Engineer: Let's start with the surface this binder covers. The target is a DUF6036 domain-containing protein from Verrucomicrobiota, possibly one domain of it, and the binder is a nanobody. Residues are numbered straight along each chain, not by an antibody scheme.

Target sequence: MTLIALQHLLRSAAALADDRQFLVLGSAALLASLPELGEAEGLLTSTYDADLCPDPFDELTAVMLDEALGEDRAYFRKHGYHADILRDSILQTLPAGWRGRLVDVPGCPDAHALDPHDLAAVKLLVGRPKDLALVRQLLASGRLDPRILRERTEALDLPVESKPALFVRFDAVAGAGNG

Starting nanobody: QVQLQESGGGLVQAGGSLRLSCAASGGDLDFSAMAWFRQAPGKAREFAAGITYNGIITDYEDSVKGRFTISRDNAKNTMYLQMNSLKPEDTAVYYCAADRGLGFWTARYGGRRIYWGKGTQVTVSS

The two are predicted to dock like this:
Amino acid sequence: MTLIALQHLLRSAAALADDRQFLVLGSAALLASLPELGEAEGLLTSTYDADLCPDPFDELTAVMLDEALGEDRAYFRKHGYHADILRDSILQTLPAGWRGRLVDVPGCPDAHALDPHDLAAVKLLVGRPKDLALVRQLLASGRLDPRILRERTEALDLPVESKPALFVRFDAVAGAGNG
Amino acid sequence: QVQLQESGGGLVQAGGSLRLSCAASGGDLDFSAMAWFRQAPGKAREFAAGITYNGIITDYEDSVKGRFTISRDNAKNTMYLQMNSLKPEDTAVYYCAADRGLGFWTARYGGRRIYWGKGTQVTVSS
Repeated sequence: MTLIALQHLLRSAAALADDRQFLVLGSAALLASLPELGEAEGLLTSTYDADLCPDPFDELTAVMLDEALGEDRAYFRKHGYHADILRDSILQTLPAGWRGRLVDVPGCPDAHALDPHDLAAVKLLVGRPKDLALVRQLLASGRLDPRILRERTEALDLPVESKPALFVRFDAVAGAGNG
Repeated sequence: QVQLQESGGGLVQAGGSLRLSCAASGGDLDFSAMAWFRQAPGKAREFAAGITYNGIITDYEDSVKGRFTISRDNAKNTMYLQMNSLKPEDTAVYYCAADRGLGFWTARYGGRRIYWGKGTQVTVSS
């Protein structure tokens, strides 16, 4: 996924639902801050989806956007990338204060991307090997500050009994780059 | 194609226990978060419990917290729901679900990427 591909997808979404803003929440959100990740040898070269949430959300808008831009639709068959249209219930899991840290997507005035540290905190929460690998690589290259990431991980809205295990994972990921 | 199969439902007296299982097969379920939803007669399907792939992060709806425990065994591709101190209001069809999107649960799953089992009936008699 390149920044140009993300921009084309977002402009297409805006044309279909012109009374909406769009939140970019998955790994494609990094392209707003770190567009080099979408270029040759970049970390996002095998990413073909952008996770989008219409803001405000409604079911009819989400269905229309999915039919136009979703996986296995005409747009995807033509361009090789697609949108995943998320429900706004997912926003309850983001680190506190996330709205105030949104990053403008260049050339897309109706679209805003999750801050890279907020995204990385969500990746730690999810904990798939590919999610942890992405966070580890961003830390190792100096693109994330481990102190800020720790703060954002603490700001996740989840059950208190779940937090100790999350910080064990944080320590494993942030400590792996200290060679 | 992803397939989810629930088992372990049945009739139990109030105060009793049941353990539900959800076996996953086929498709690309590696690293997916999983959840239990339930649907009482005449009500919408609602979130009961969720678990991330690595099992570290769990969540429960308030009415089951402390009574239900979600777990998973990835070597067997199976998720479990241990239900203790059952009440008549726990009577429902219980569905397992897998979310391939962001890899974690929400309070309500929407959208077409959610894989659902066929459900298993739990009936709690007073």

What does the nanobody face?

Analyst: A greasy surface ringed by charge. Helices supply Ile90, Leu119, Val122 and Leu125, and Leu25, Leu86 and Leu94 sit in nearby loops. Around them lie acidic Glu59, Asp66 and Asp84, and basic Arg128, Lys130 and Arg169. In the starting model, the binder's Leu102 and Phe104 (CDR3) pack on the greasy part, Ile56 and Ile57 (CDR2) pack nearby, and Arg113 (CDR3) pairs with Asp84. Structures and outcomes here are all computed; nothing has been measured.

Engineer: The first variant is I56V/R113S, in CDR2 and CDR3. How does it compare with the starting design?

Analyst: Predicted binding is about the same, so the starting design remains the incumbent. Ile56 packs on the target's Ala165 and Arg169; Val56 instead makes a backbone hydrogen bond to Ser162. Ser113 loses Arg113's salt bridge with Asp84 and finds no steady partner. The pose also shifts, and the binder's Arg100 and Trp105 gain backbone hydrogen bonds to Arg128 and Arg87, which may offset the loss.

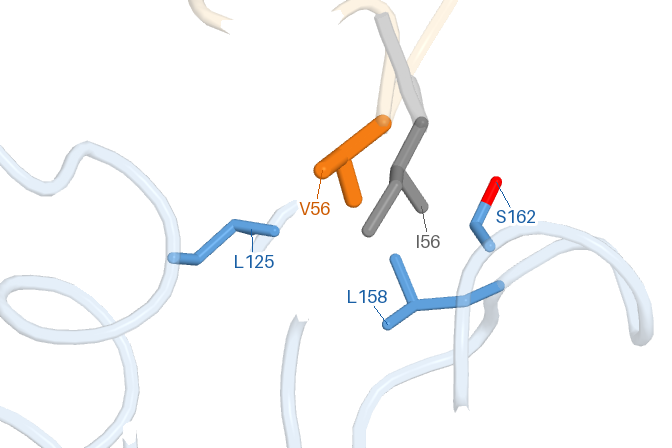
I56V, with the old binder laid onto the new pose, near target residues Leu125, Leu158 and Ser162; old side chain gray, new one orange, target residues blue. The close-ups each come from a single predicted structure, whose polar contacts are dashed; the description keeps to bonds found in a majority of the models.

Engineer: Now R113K alone, in CDR3.

Analyst: This substitution is predicted to boost binding, and it becomes part of the incumbent. Arg113 pairs with the target's Asp84, whereas Lys113 pairs with Asp72. Elsewhere, the binder's Tyr53 now packs on Arg128 and Leu102 on Leu25, while Phe31 loses Arg128 and Pro129. Positive charge is kept in an acidic neighbourhood, but the contacts don't settle why lysine does better.

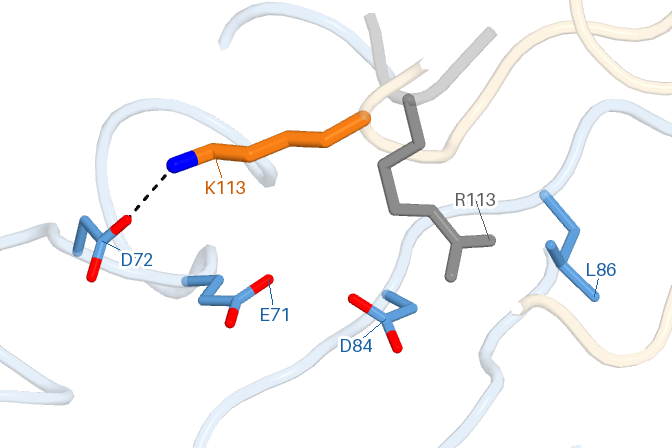
R113K near target residues Glu71, Asp72, Asp84 and Leu86.

Engineer: Next, N54I/G111L, in CDR2 and CDR3.

Analyst: The modelled interface deteriorates sharply, and the incumbent stands. Asn54 has a side-chain hydrogen bond to the backbone of the target's Leu125 and a backbone-to-backbone one with Val126; Gly111 only grazes Ile85. The variant settles into no trustworthy pose, so its new contacts can't be read. Isoleucine's side chain cannot hydrogen-bond, a likely part of the cost, though G111L may share the blame.

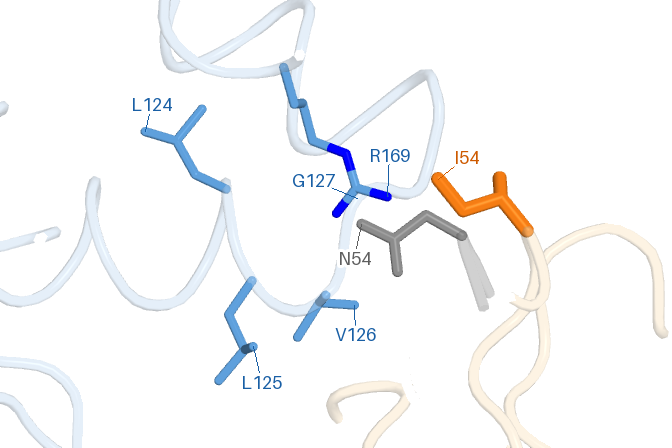
N54I near target residues Leu124, Leu125, Val126, Gly127 and Arg169.

Engineer: What about S32Q, in CDR1?

Analyst: It is predicted to diminish binding, so Ser32 stays. That serine merely brushes the target's Val126 and Arg128, and the model of the variant is too uncertain to show where Gln32 goes. The contacts don't explain the loss; the extra bulk may be hard to fit.

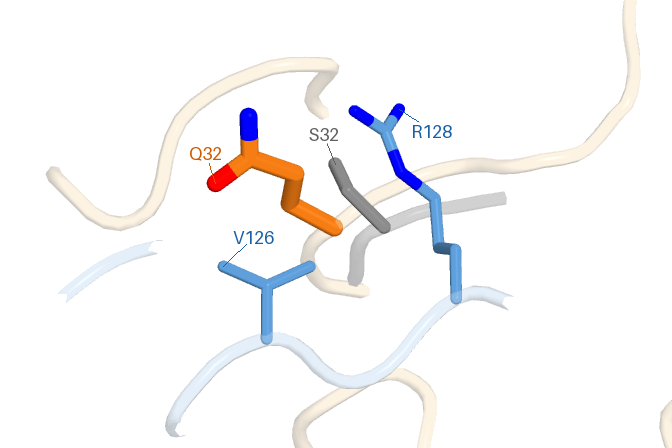
S32Q near target residues Val126 and Arg128.

Engineer: Two neighbours in CDR2 change next: Y53K/N54V.

Analyst: Predicted binding drops, and the incumbent is unchanged. Tyr53 packs on the target's Gly127, Arg128 and Pro129, beside the hydrogen bonds of Asn54. No reliable pose emerges for the variant. Lys53 would bring positive charge towards Arg128, and Val54 has no side-chain hydrogen bond to offer; either could hurt, and this pair can't separate them.

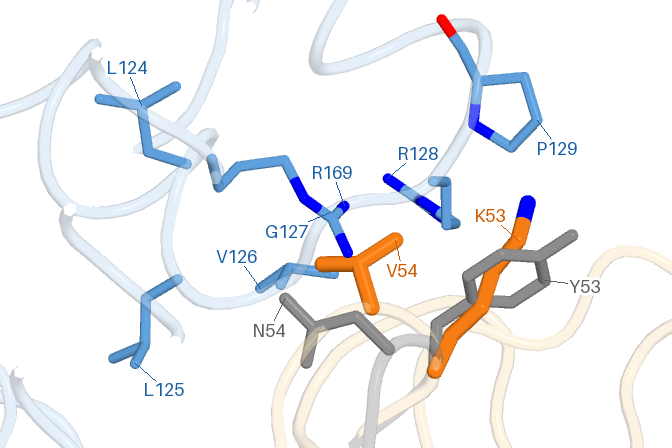
Y53K and N54V, laid onto the earlier design's pose, near target residues Leu124 to Arg169.

Engineer: S32Q returns, now with a CDR3 substitution: S32Q/K113V.

Analyst: The modelled interface deteriorates badly, and the incumbent holds. Lys113 has a salt bridge with the target's Asp72 that an uncharged valine cannot make. S32Q alone, tried on this same incumbent, costs less, which suggests K113V adds harm of its own. The model gives no dependable view of the new contacts.

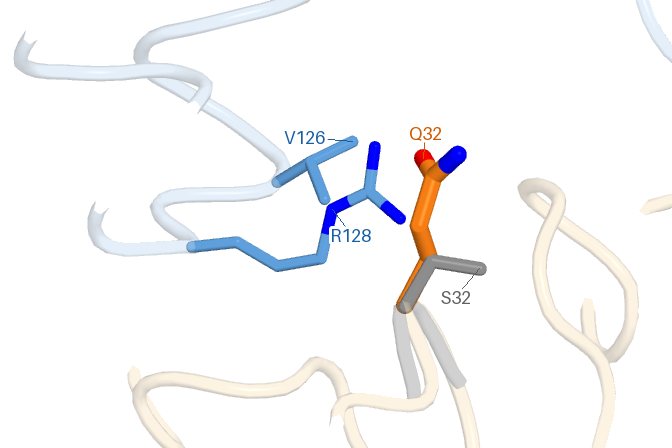
S32Q, from the variant S32Q/K113V, near target residues Val126 and Arg128.

Engineer: And Y53M by itself?

Analyst: It is predicted to diminish binding severely, so Tyr53 remains. The tyrosine lies against the target's Gly127, Arg128 and Pro129. Methionine is greasy but has no aromatic ring, so the ring itself probably matters here. Where Met53 ends up is unclear in the model.

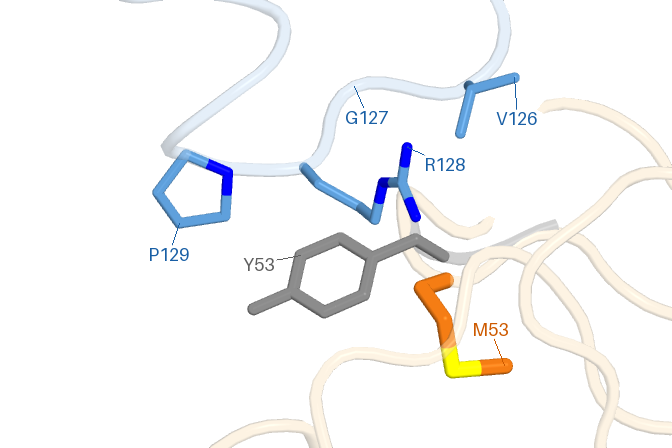
Y53M, laid onto the earlier design's pose, near target residues Val126, Gly127, Arg128 and Pro129.

Engineer: Then I56W/L102K, in CDR2 and CDR3.

Analyst: Predicted binding falls steeply; neither substitution is kept. In the incumbent, Ile56 packs on the target's Ser162, Ala165 and Leu166, and Leu102 on Leu25. A charged lysine is a plausible misfit beside that leucine, but tryptophan's bulk could also be at fault. With the pose unresolved, the pair can't be untangled.

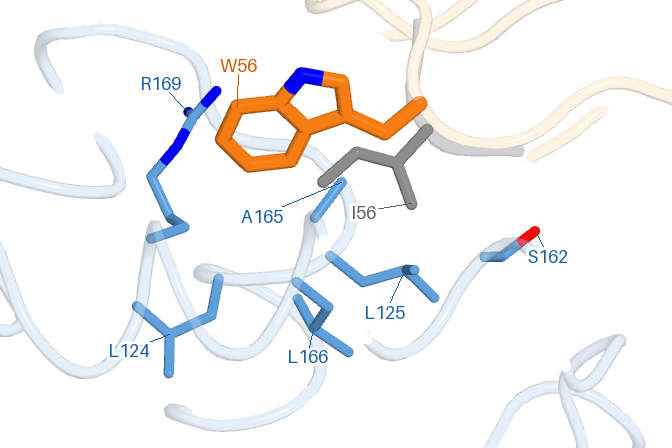
I56W, laid onto the earlier design's pose, near target residues Leu124, Leu125, Ser162, Ala165, Leu166 and Arg169.

Engineer: D30R/F104L, in CDR1 and CDR3?

Analyst: The modelled interface is far worse, and the incumbent stays. Asp30 lies near the target's Arg128 and Lys130, so an arginine there probably meets like charge. Phe104 packs on Thr93 and Leu125, and leucine is smaller and not aromatic. The pair doesn't say which change costs more, and the variant's pose is too doubtful to help.

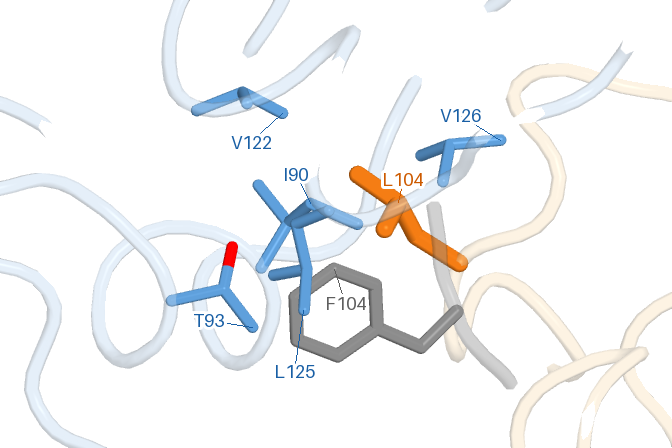
F104L near target residues Ile90, Thr93, Val122, Leu125 and Val126.

Engineer: Next comes I57L/L102F, in CDR2 and CDR3.

Analyst: This pair is predicted to boost binding greatly, and both substitutions join the incumbent. Leu57 keeps the target's Leu125 and Leu158 and adds Pro159. The larger change in contacts is at 102: leucine packs on Leu25 alone, while Phe102 also reaches Gly26, Asp51, Leu86, Leu94, Leu119 and Val122. A big aromatic side chain seems to suit this greasy area, though the pair leaves the credit unassigned.

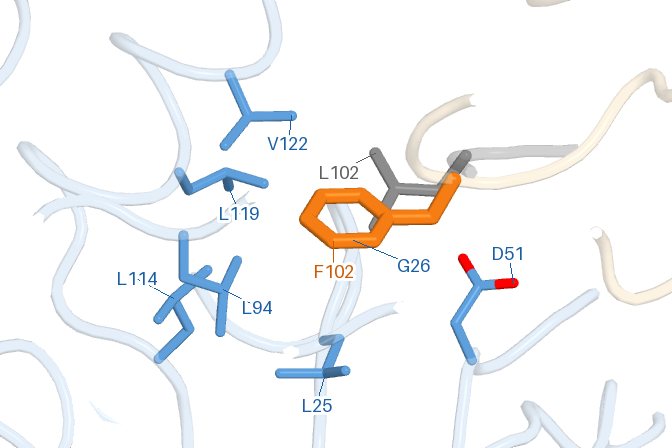
L102F near target residues Leu25, Gly26, Asp51, Leu94, Leu114, Leu119 and Val122.

Engineer: On that new incumbent, what does N54S/G101Q do?

Analyst: The modelled interface improves again, and the incumbent takes up both. Ser54 keeps the hydrogen bonds to the target's Leu125 and Val126, giving up only packing on Gly127. Gly101 just skims Arg128, whereas Gln101 packs on Leu86 and its side chain hydrogen-bonds to the backbone of Ile85. That added polar contact may help, but the two substitutions aren't tested apart.

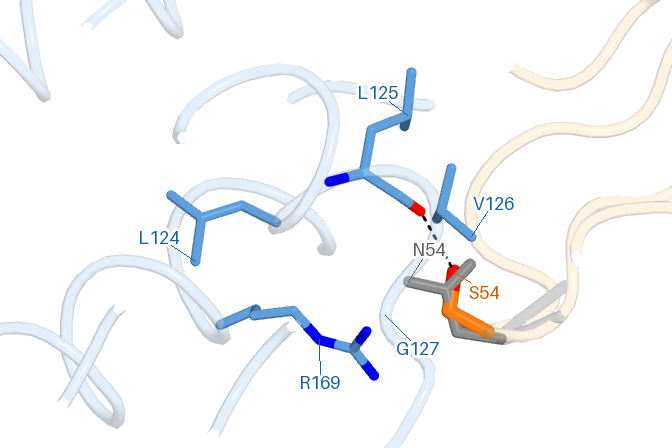
N54S near target residues Leu124, Leu125, Val126, Gly127 and Arg169.

Engineer: R100W/Q101F, side by side in CDR3?

Analyst: Predicted binding is much weaker, so both are dropped. Trp100 touches the target's Arg128 as lightly as Arg100 does. Phe101 still packs on Leu86 but loses the hydrogen bond to Ile85, which phenylalanine's side chain cannot form. The pose shifts too, and the binder's Phe102 gives up Leu25 and Gly26 for Ile90 and Thr93. The two effects remain entangled.

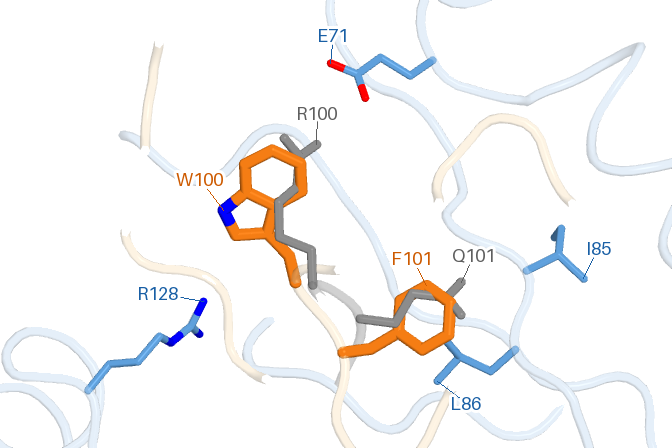
R100W and Q101F near target residues Glu71, Ile85, Leu86 and Arg128.

Engineer: D30R comes back, this time alone.

Analyst: It is predicted to diminish binding heavily, and Asp30 stays. The aspartate packs on the target's Arg128; Arg30 has no steady contact, as like charges would suggest. Phe102 also loses Leu94 and Leu119, though it gains Ile90. Here the loss belongs to D30R itself.

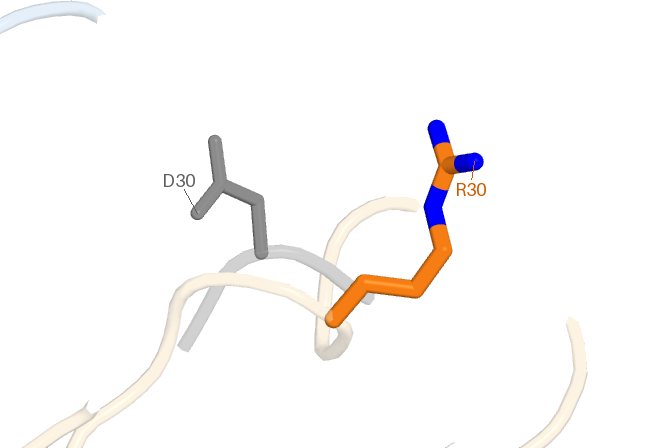
D30R, with the old binder laid onto the new pose; no target residue is close enough to be drawn.

Engineer: S32Y/K113N, in CDR1 and CDR3?

Analyst: The modelled interface collapses, leaving the incumbent as it was. Lys113 now has salt bridges with the target's Glu71 and Asp84, and a neutral asparagine cannot replace them. Ser32 still only skims Val126 and Arg128, so a bulky tyrosine may also fit poorly. No clear pose shows how the blame divides.

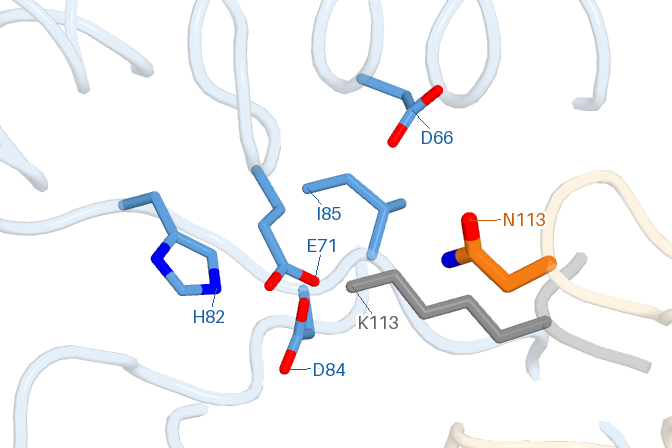
K113N near target residues Asp66, Glu71, His82, Asp84 and Ile85.

Engineer: Now T52I/W105Y, in CDR2 and CDR3.

Analyst: Predicted binding rises, and the incumbent adopts both substitutions. Thr52 barely meets the target's Leu125, while the greasier Ile52 packs on it. Trp105 has no steady partner, but Tyr105 packs on Ser89 and Ile90. Leu57 loses Leu125 in exchange. Both new side chains gain contact, so either or both may contribute.

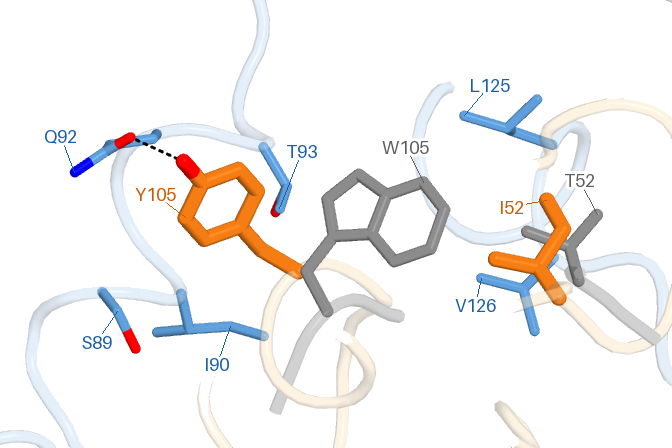
T52I and W105Y near target residues Ser89, Ile90, Gln92, Thr93, Leu125 and Val126.

Engineer: And Y53I/F102P, in CDR2 and CDR3?

Analyst: It is predicted to diminish binding, so neither is carried forward. Ile53 keeps the target's Val126 but loses Gly127, Arg128 and Pro129. Pro102 holds Asp51 and Leu86 and gains Ile90, yet gives up Leu25, Gly26, Leu94, Leu114, Leu119 and Val122. Losing two aromatic side chains is the likely problem, with the shares unknown.

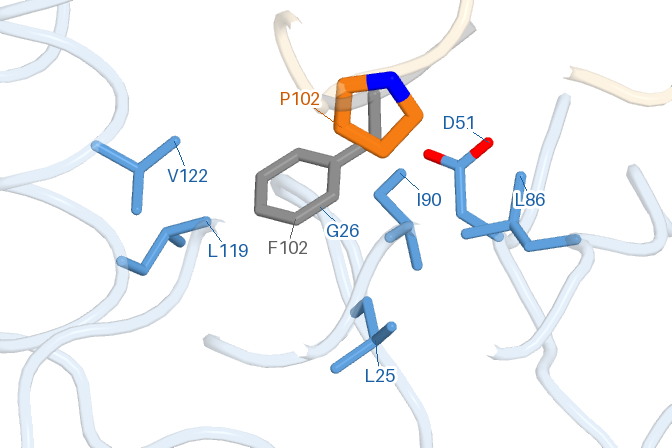
F102P near target residues Leu25, Gly26, Asp51, Leu86, Ile90, Leu119 and Val122.

Engineer: Which design finishes best?

Analyst: The incumbent carrying T52I, N54S, I57L, G101Q, L102F, W105Y and R113K. Its predicted binding is far better than the starting design's, and its modelled pose is confident.

Final nanobody: QVQLQESGGGLVQAGGSLRLSCAASGGDLDFSAMAWFRQAPGKAREFAAGIIYSGILTDYEDSVKGRFTISRDNAKNTMYLQMNSLKPEDTAVYYCAADRQFGFYTARYGGRKIYWGKGTQVTVSS

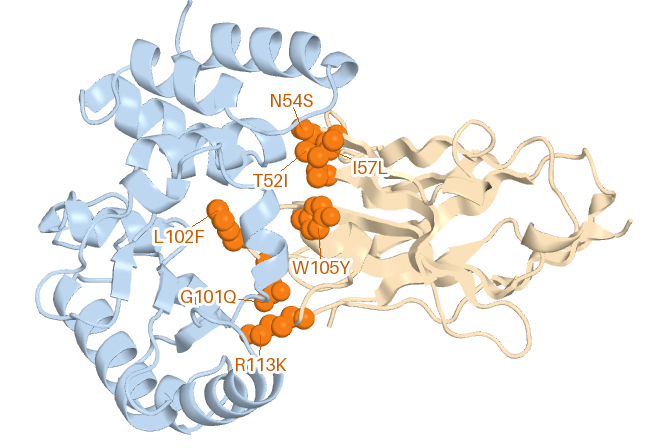
The whole final complex, target pale blue and binder pale orange, with the side chains that differ from the start as orange spheres.

Engineer: So what does this target want from a binder?

Analyst: The predictions favor a large aromatic side chain at 102, spread over the target's Leu25, Leu86, Leu94, Leu119 and Val122; lysine and proline there appear only in losing pairs. Position 53 also favors an aromatic, against Gly127, Arg128 and Pro129, and Y53M alone shows the cost of losing it. Phe104 is worth keeping, though F104L is never isolated.

Charge should complement the target. Asp30 suits Arg128, and D30R fails by itself. Position 113 favors lysine near Asp84; valine and asparagine sit in losing pairs, while serine, paired with I56V, is roughly neutral. Arg112, never varied, has modelled salt bridges with Glu59 and Asp66 and looks worth preserving.

At 54, a small polar side chain keeps the hydrogen bond to Leu125's backbone, and greasy replacements appear only in losing pairs. Gln101 plays a similar role at Ile85. Position 32 favors small serine: glutamine hurts alone, and tyrosine falls in a losing pair. Ile52, Ile56, Leu57 and Tyr105 add packing around the edge, with their separate contributions still open.